Q: The target is a Sel1 repeat-containing protein from Lonepinella koalarum: MLKKLLLVTMIGLSFSISIYANEIDDLMVKAEQGDEQALFDLALKYYHGDGVKQAYKQATYWYQQAAEQGVRN

The starting binder is a 126-residue nanobody: QVQLVESGGGLVQPGGSLRLSCAASGSNFRRIISGWYRQAPGKQRELVAHIFDDGGTNYADSVKGRFTISRDNAKNTVYLQMNSLKPEDTAVYYCNELSVPEGVPISDPKGRYSSWGQGTQVTVSS

Folding the sequences together gives this model.
């Protein structure tokens, strides 16, 4: 019973980690293609340190790309 | 809906100073990221400075030590103090803000808005 519970927990944790990493990777792909909402999302991820190390410089970079994309559109 | 109005631009001599203001109209919103951009004729719009809602700041290298971004939350106004102005600072200056309505999570993409002002001209010339 305990070993089955540990296995399910470890699988669940691994699945959560995989989904989280894919979210950042998916955002990066969309952001590099100029998707305005993905650019905003990346900026906020860096501002809050959500899935990445918190960094104002990176948050500024991605927000700048989003703000400039809105002007072109 | 947030509307942004810049003011304080003008003609100054090299070495002079100007203070730009960006007043946000509207109520019941949280200002997450505020900033100043500038665009010289024939060039792309470029970042000048950002201020975040926690007070963190970031500056373009070309303006560090000369420009200061600040915020007065009671007036819903963001300022750019520009000192030691140079001819290469000549541009239209735009303010920009990322905001969300009060009570709306920042993670909700439908609730957040990026707004631009109409711009104010700064000319640094002898």
């Amino acid at each position: 019973m305990l070993k089955k519970l540990l296995l399910v927990t470890m699988i669940g944790l691994s699945f959560s980690i995989s989904i989280y990493a894919n979210e950042i990777d998916d955002l990066m792909v969309k952001a590099e293609q100029g998707d305005e909402q993905a650019l905003f999302d990346l900026a906020l991820k860096y501002y809050h340190g959500d899935g990445v190390k918190q960094a104002y410089k990176q948050a500024t970079y991605w927000y700048q790309q989003a703000a400039e994309q809105g002007v072109r559109n | 809906q947030v509307q942004l109005v810049e003011s304080g631009g003008g003609l100054v001599q090299p070495g002079g100073s100007l203070r730009l203001s960006c007043a946000a109209s509207g109520s019941n919103f949280r200002r997450i990221i505020s900033g100043w951009y500038r665009q010289a004729p024939g060039k792309q719009r470029e970042l000048v400075a950002h201020i975040f809602d926690d007070g963190g700041t970031n500056y373009a290298d070309s303006v560090k030590g000369r420009f200061t971004i600040s915020r007065d939350n009671a007036k819903n106004t963001v300022y750019l103090q520009m000192n030691s102005l140079k001819p290469e600072d000549t541009a239209v200056y735009y303010c920009n803000e990322l905001s969300v309505p009060e009570g709306v999570p920042i993670s909700d993409p439908k609730g957040r808005y990026s707004s631009w002002g109409q711009g104010t001209q700064v000319t640094v010339s002898s």

Where do they meet?

A: On a helical surface of the target between Gln37 and Val71, rich in aromatic side chains. The binder's CDR2 lies against the target's Tyr47, Tyr56 and Thr60, while CDR3 covers Gln37, Phe40, Asp41 and Tyr63. Framework residues reach the target's Gln64, Ala67 and Val71. Numbering runs sequentially along each chain and follows no antibody scheme.

All structures and outcomes here are computed predictions, untested by experiment. Each mutant is compared with the reference, the best design so far, which is initially the starting nanobody.

Q: What does D53E, in CDR2, do?

A: It ranks far better and becomes the reference. Asp53 hydrogen-bonds to the target's Tyr47 and packs against it, whereas the longer glutamate only grazes that ring. Elsewhere, the binder's Arg112 gains a hydrogen bond to the target's Gln37 backbone but leaves Leu44, and the binder's Ser114 settles against the target's Tyr63. The benefit may come from a better overall seating, since the local contacts do not explain it.

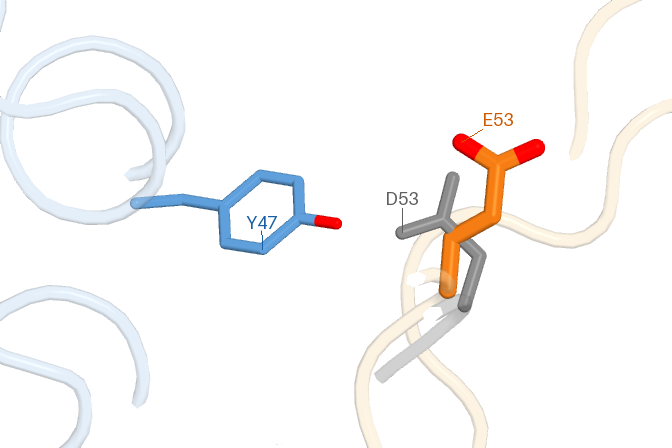
D53E beside the target's Tyr47, with the old side chain in gray, the new one in orange and target residues in blue. Dashes in these pictures mark polar contacts in a single prediction; the text goes by what most predictions agree on, which may be fewer bonds.

Q: And R112Y, in CDR3?

A: This mutant ranks far worse. Arg112 forms a salt bridge with the target's Asp41 and hydrogen-bonds to Gln37, including its backbone. With tyrosine, the complex has no reliable predicted arrangement. A neutral ring probably cannot replace a flexible, positively charged side chain here.

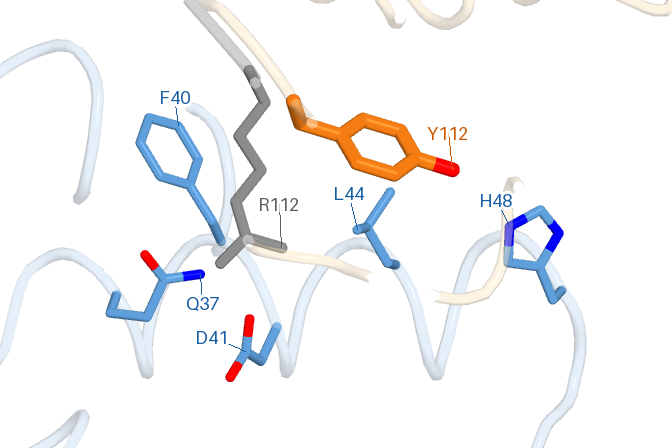
R112Y with the target's Gln37, Phe40, Asp41, Leu44 and His48.

Q: How does F52L fare in CDR2?

A: It is predicted to be strongly deleterious. Phe52 nestles against the target's Tyr47, Tyr56 and Ala59, and the leucine mutant cannot be placed with confidence. Leucine is hydrophobic too, but presumably lacks the broad, flat face that suits those tyrosines.

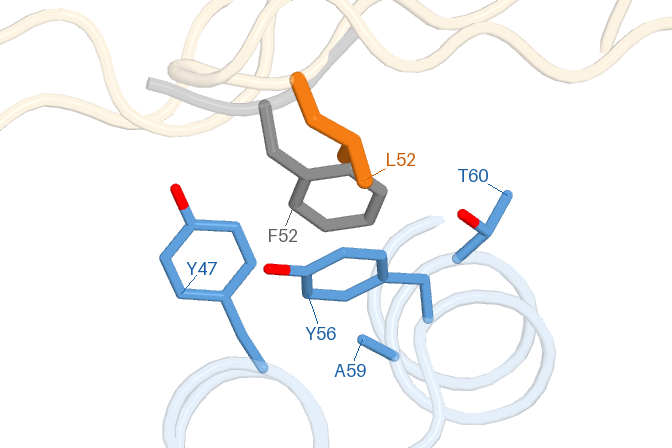
F52L with the target's Tyr47, Tyr56, Ala59 and Thr60.

Q: What about F52I?

A: It also ranks far worse, and its binding mode is likewise uncertain. Isoleucine branches closer to the backbone than leucine, yet neither stands in for phenylalanine. This suggests that the patch needs the ring's size and shape.

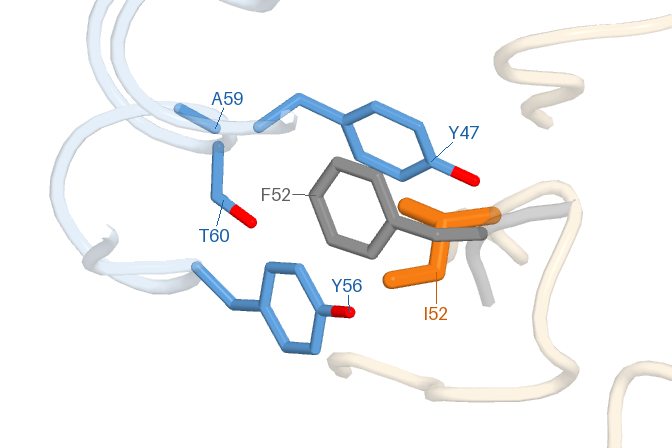
F52I with the target's Tyr47, Tyr56, Ala59 and Thr60.

Q: What happens with D54F, in the same loop?

A: It is predicted to bind much more weakly. Asp54 packs against the target's Tyr47 and Tyr56, hydrogen-bonding to the former through the backbone and also to the latter. The mutant yields no dependable model of the complex. Phenylalanine has no polar group to offer a tyrosine hydroxyl, and its bulk may crowd the loop.

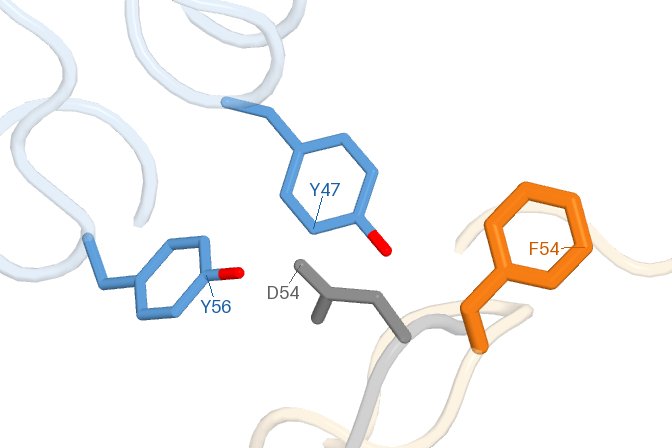
D54F with the target's Tyr47 and Tyr56.

Q: What does S107T do in CDR3?

A: It ranks better, so the reference now carries D53E and S107T. Neither serine nor threonine keeps a steady contact with the target, leaving the gain unexplained at the interface. Threonine's extra methyl group might restrict the loop's shape.

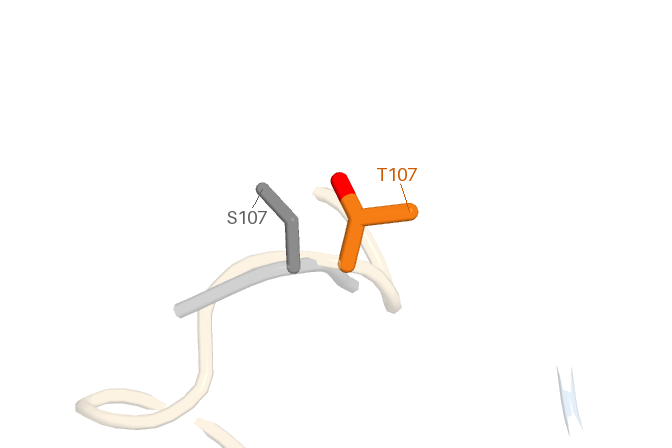
S107T, with no target residue close enough to be drawn.

Q: And T57N, in CDR2?

A: That is predicted to be deleterious, and Thr57 stays. Both side chains merely brush the target's Tyr56, but the binder's Ser114 loses its packing on the target's Tyr63. The branched threonine may help hold CDR2 in shape, though the contacts give little evidence.

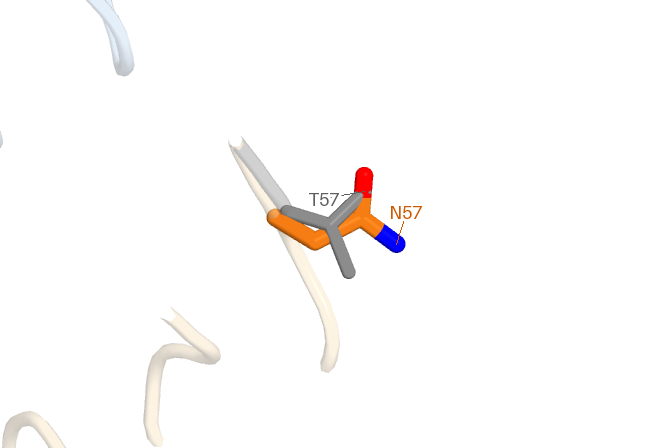
T57N, with no target residue close enough to be drawn.

Q: What if E53D puts aspartate back?

A: The mutant ranks far worse. Aspartate recovers its hydrogen bond and packing with the target's Tyr47, while the binder's Ser114 no longer packs on the target's Tyr63. This mirrors the earlier comparison and shows that an added hydrogen bond need not improve a design.

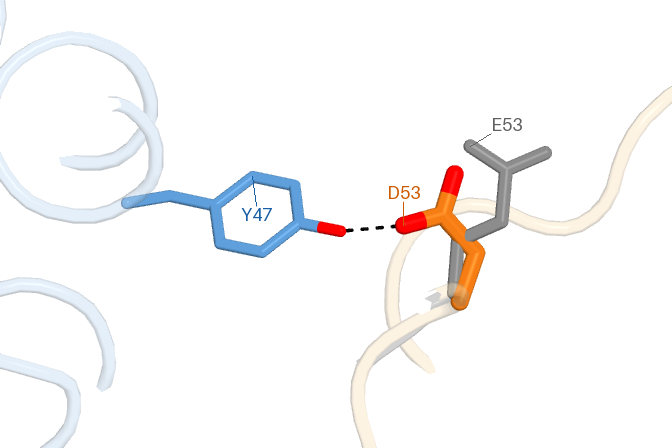
E53D beside the target's Tyr47.

Q: How does R112Y fare now that Thr107 is present?

A: Again it is predicted to be strongly deleterious. Tyrosine replaces the arginine that pairs with the target's Asp41 and hydrogen-bonds to Gln37, and no trustworthy arrangement emerges. The nearby threonine does not make up for it.

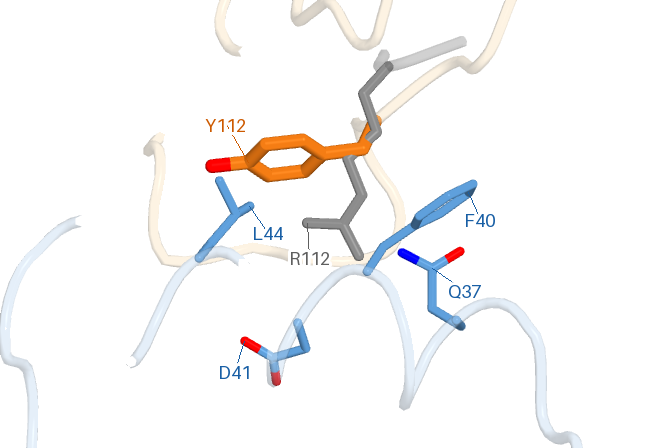
R112Y with the target's Gln37, Phe40, Asp41 and Leu44.

Q: What about N58Y, in CDR2?

A: It is predicted to bind more tightly and joins D53E and S107T in the reference. Asparagine and tyrosine both pack against the target's Lys57 and Thr60. With the partners unchanged, the likely advantage is a larger surface laid over lysine's hydrocarbon stem and threonine's methyl group.

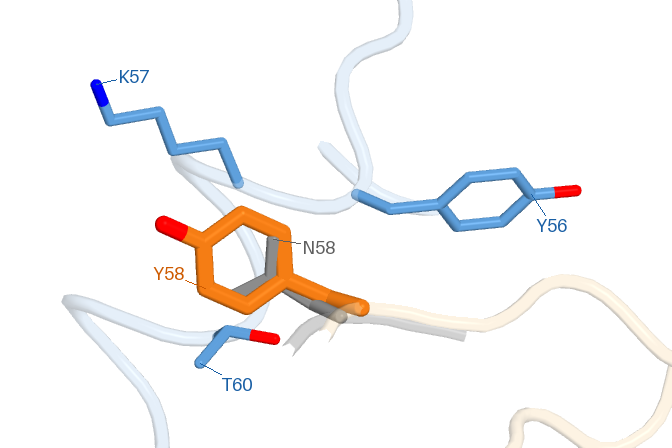
N58Y with the target's Tyr56, Lys57 and Thr60.

Q: What does E53Q do?

A: It is predicted to be neutral, so Glu53 stays. Glutamine skims the target's Tyr47 just as glutamate does. Since these equally long side chains rank alike and the shorter aspartate ranks far worse, length appears to matter more here than charge.

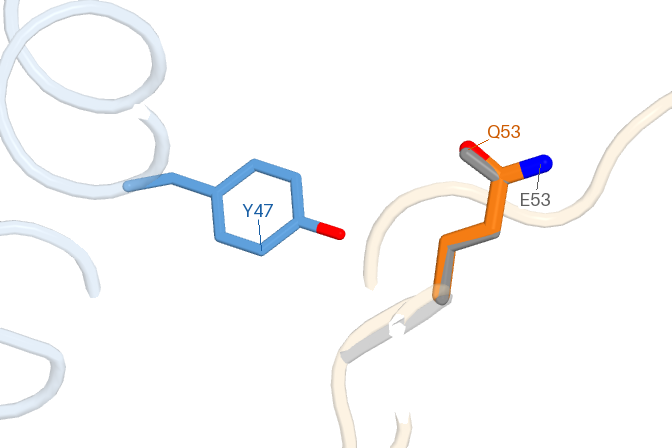
E53Q beside the target's Tyr47.

Q: And L98F, in CDR3?

A: It ranks about the same and is not kept. Leu98 packs on the target's Phe40 and Tyr63, with a backbone hydrogen bond to Tyr63. Phenylalanine preserves all this and reaches Leu44, while the binder's His50 gains contact with the target's Tyr63. There seems to be room for a larger hydrophobic group, but no reward for it.

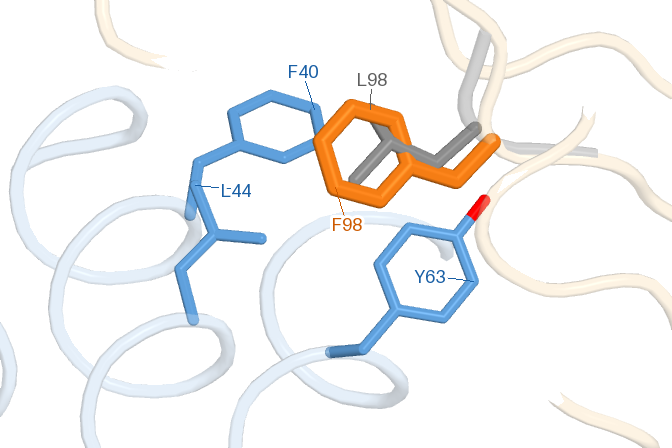
L98F with the target's Phe40, Leu44 and Tyr63.

Q: How does N28T fare in CDR1?

A: It ranks worse, so Asn28 remains. Neither residue touches the target consistently, and the contacts do not account for the loss. An effect on the loop's own conformation is possible.

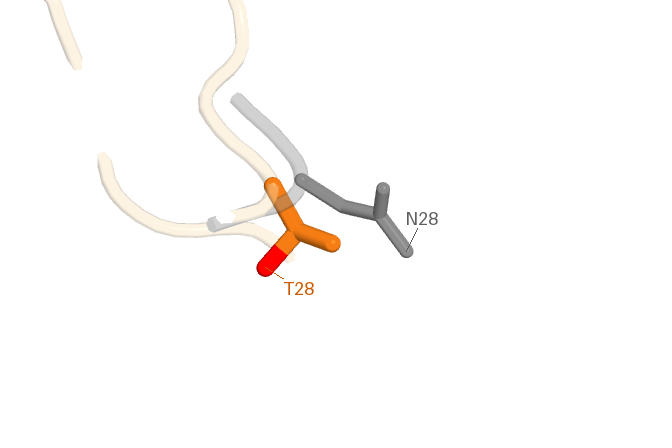
N28T, with no target residue close enough to be drawn.

Q: What happens with N96H, at the base of CDR3?

A: It is predicted to bind much more weakly. Like asparagine, histidine packs against and hydrogen-bonds to the target's Tyr63, and it adds contacts with Phe40 and Ala67. However, the binder's Arg45 and Leu47 lose the target's Val71 and Thr60, respectively. The binder's Asp54 also gains a hydrogen bond to the target's Tyr47 but stops packing on Tyr56. The larger ring may wedge the nanobody out of its seat.

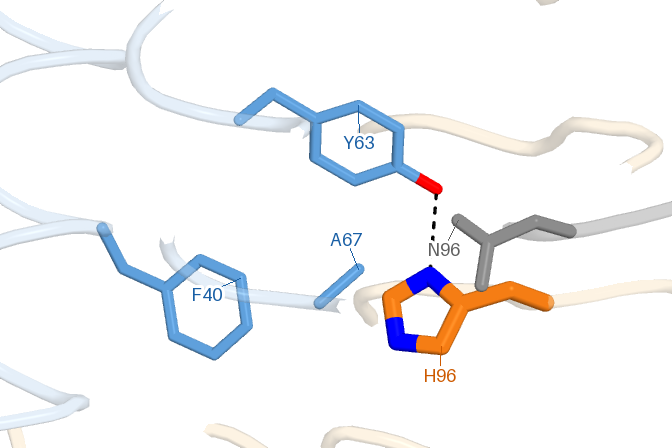
N96H with the target's Phe40, Tyr63 and Ala67.

Q: What about Y58S?

A: It ranks far worse, and Tyr58 stays. Serine still touches the target's Thr60 but no longer reaches Lys57. The binder's Leu47, His50 and Phe52 pick up contacts with the target's Gln64, Tyr63 and Thr60, respectively, while its Trp116 loses a hydrogen bond to the target's Ala67 backbone. Taken with the asparagine result, this suggests that covering Lys57 matters and that a bigger side chain does it better.

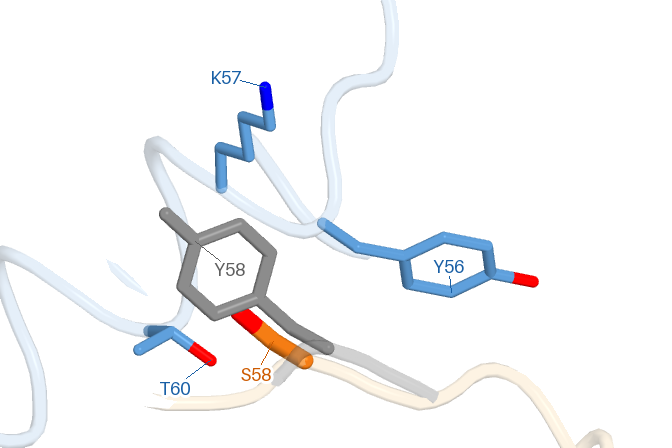
Y58S with the target's Tyr56, Lys57 and Thr60.

Q: And P109S, in CDR3?

A: The change is predicted to be neutral, and the reference keeps proline. Either residue rests against the target's Gln37, so proline's rigid ring seems dispensable for this contact.

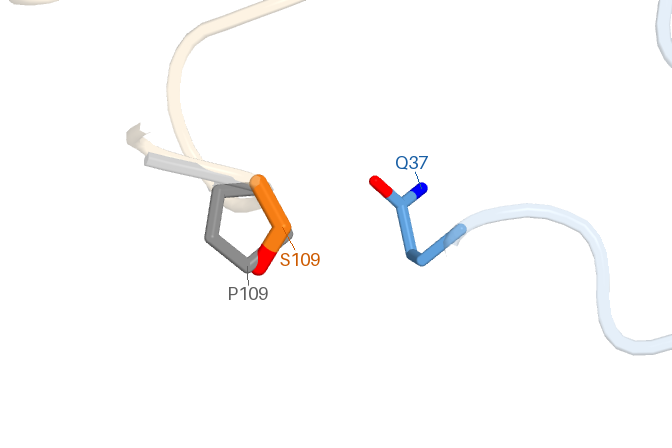
P109S beside the target's Gln37.

Q: What does F52I do with Thr107 and Tyr58 in place?

A: It still ranks far worse. Without the ring that packs on the target's Tyr47, Tyr56 and Ala59, the binder's placement is again uncertain. The aromatic residue at position 58 apparently cannot compensate.

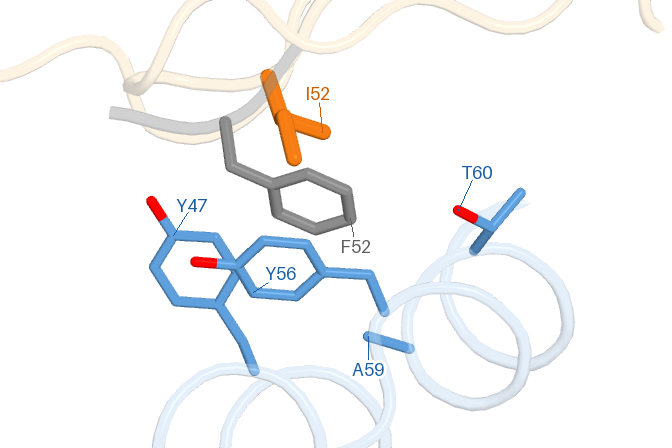
F52I with the target's Tyr47, Tyr56, Ala59 and Thr60.

Q: How does R112W fare?

A: It is predicted to be strongly deleterious. Tryptophan packs on the target's Leu44, but gives up arginine's salt bridge to Asp41, hydrogen bonding to Gln37 and packing on Phe40. The binder's Ser114 also leaves the target's Phe40, and its Trp116 loses the hydrogen bond to the target's Ala67 backbone. As with tyrosine, aromatic bulk seems a poor exchange for charge and hydrogen bonding.

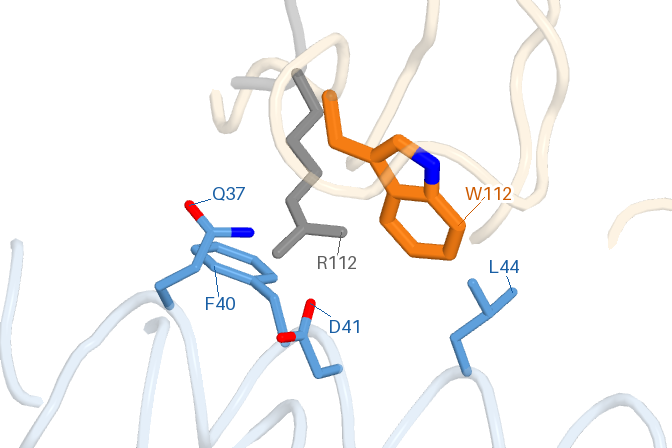
R112W with the target's Gln37, Phe40, Asp41 and Leu44.

Q: What about I33L, in CDR1?

A: It ranks worse, so Ile33 stays. Both isomers pack on the target's Tyr63. With leucine, the binder's Ile106 gains contact with the target's His48, but its Ser114 loses packing on the target's Tyr63. Isoleucine's branching may fit better around that ring.

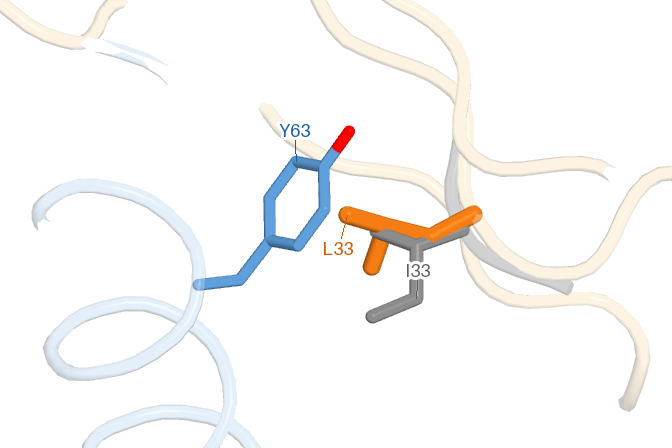
I33L beside the target's Tyr63.

Q: Which design is best overall?

A: The one combining D53E, N58Y and S107T, which ranks far better than the start and has a confidently predicted interface. Its sequence is: QVQLVESGGGLVQPGGSLRLSCAASGSNFRRIISGWYRQAPGKQRELVAHIFEDGGTYYADSVKGRFTISRDNAKNTVYLQMNSLKPEDTAVYYCNELSVPEGVPITDPKGRYSSWGQGTQVTVSS

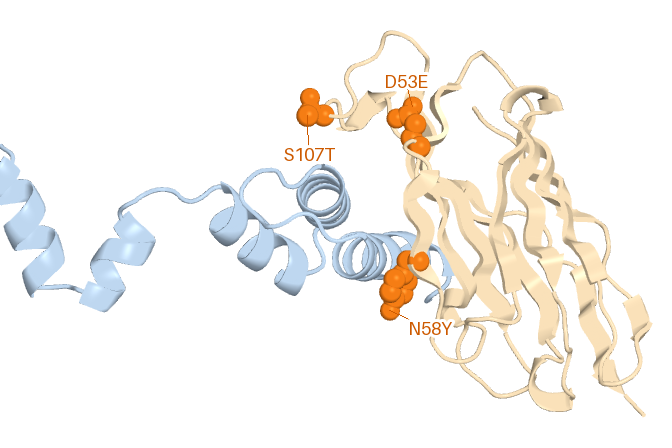
The whole final complex, with the target in pale blue, the binder in pale orange and the side chains that differ from the start as orange spheres.

Q: What does this target want from a binder?

A: In CDR2, the predictions favor an aromatic Phe52 against the target's Tyr47, Tyr56 and Ala59, a small polar Asp54 beside those tyrosines, and a broad Tyr58 over the target's Lys57 and Thr60. Binder position 53 does best with the length of glutamate or glutamine.

In CDR3, they favor a positively charged Arg112 facing the target's Asp41 and Gln37. The target's Tyr63 is surrounded by the binder's Ile33, a compact polar Asn96, leucine or phenylalanine at 98, and Ser114. Ser114 and the framework contacts, including Trp116 on the target's Ala67 and Val71, remain unvaried, so their importance is inferred from structure alone. Binder residues with little or no contact matter too, with Asn28, Thr57 and Thr107 preferred over the alternatives tried.

The predictions argue against leucine or isoleucine at binder position 52, aspartate at 53, phenylalanine at 54, serine at 58, histidine at 96 and aromatic replacements at 112. They also caution against adding local contacts at the expense of the fit across the rest of the interface.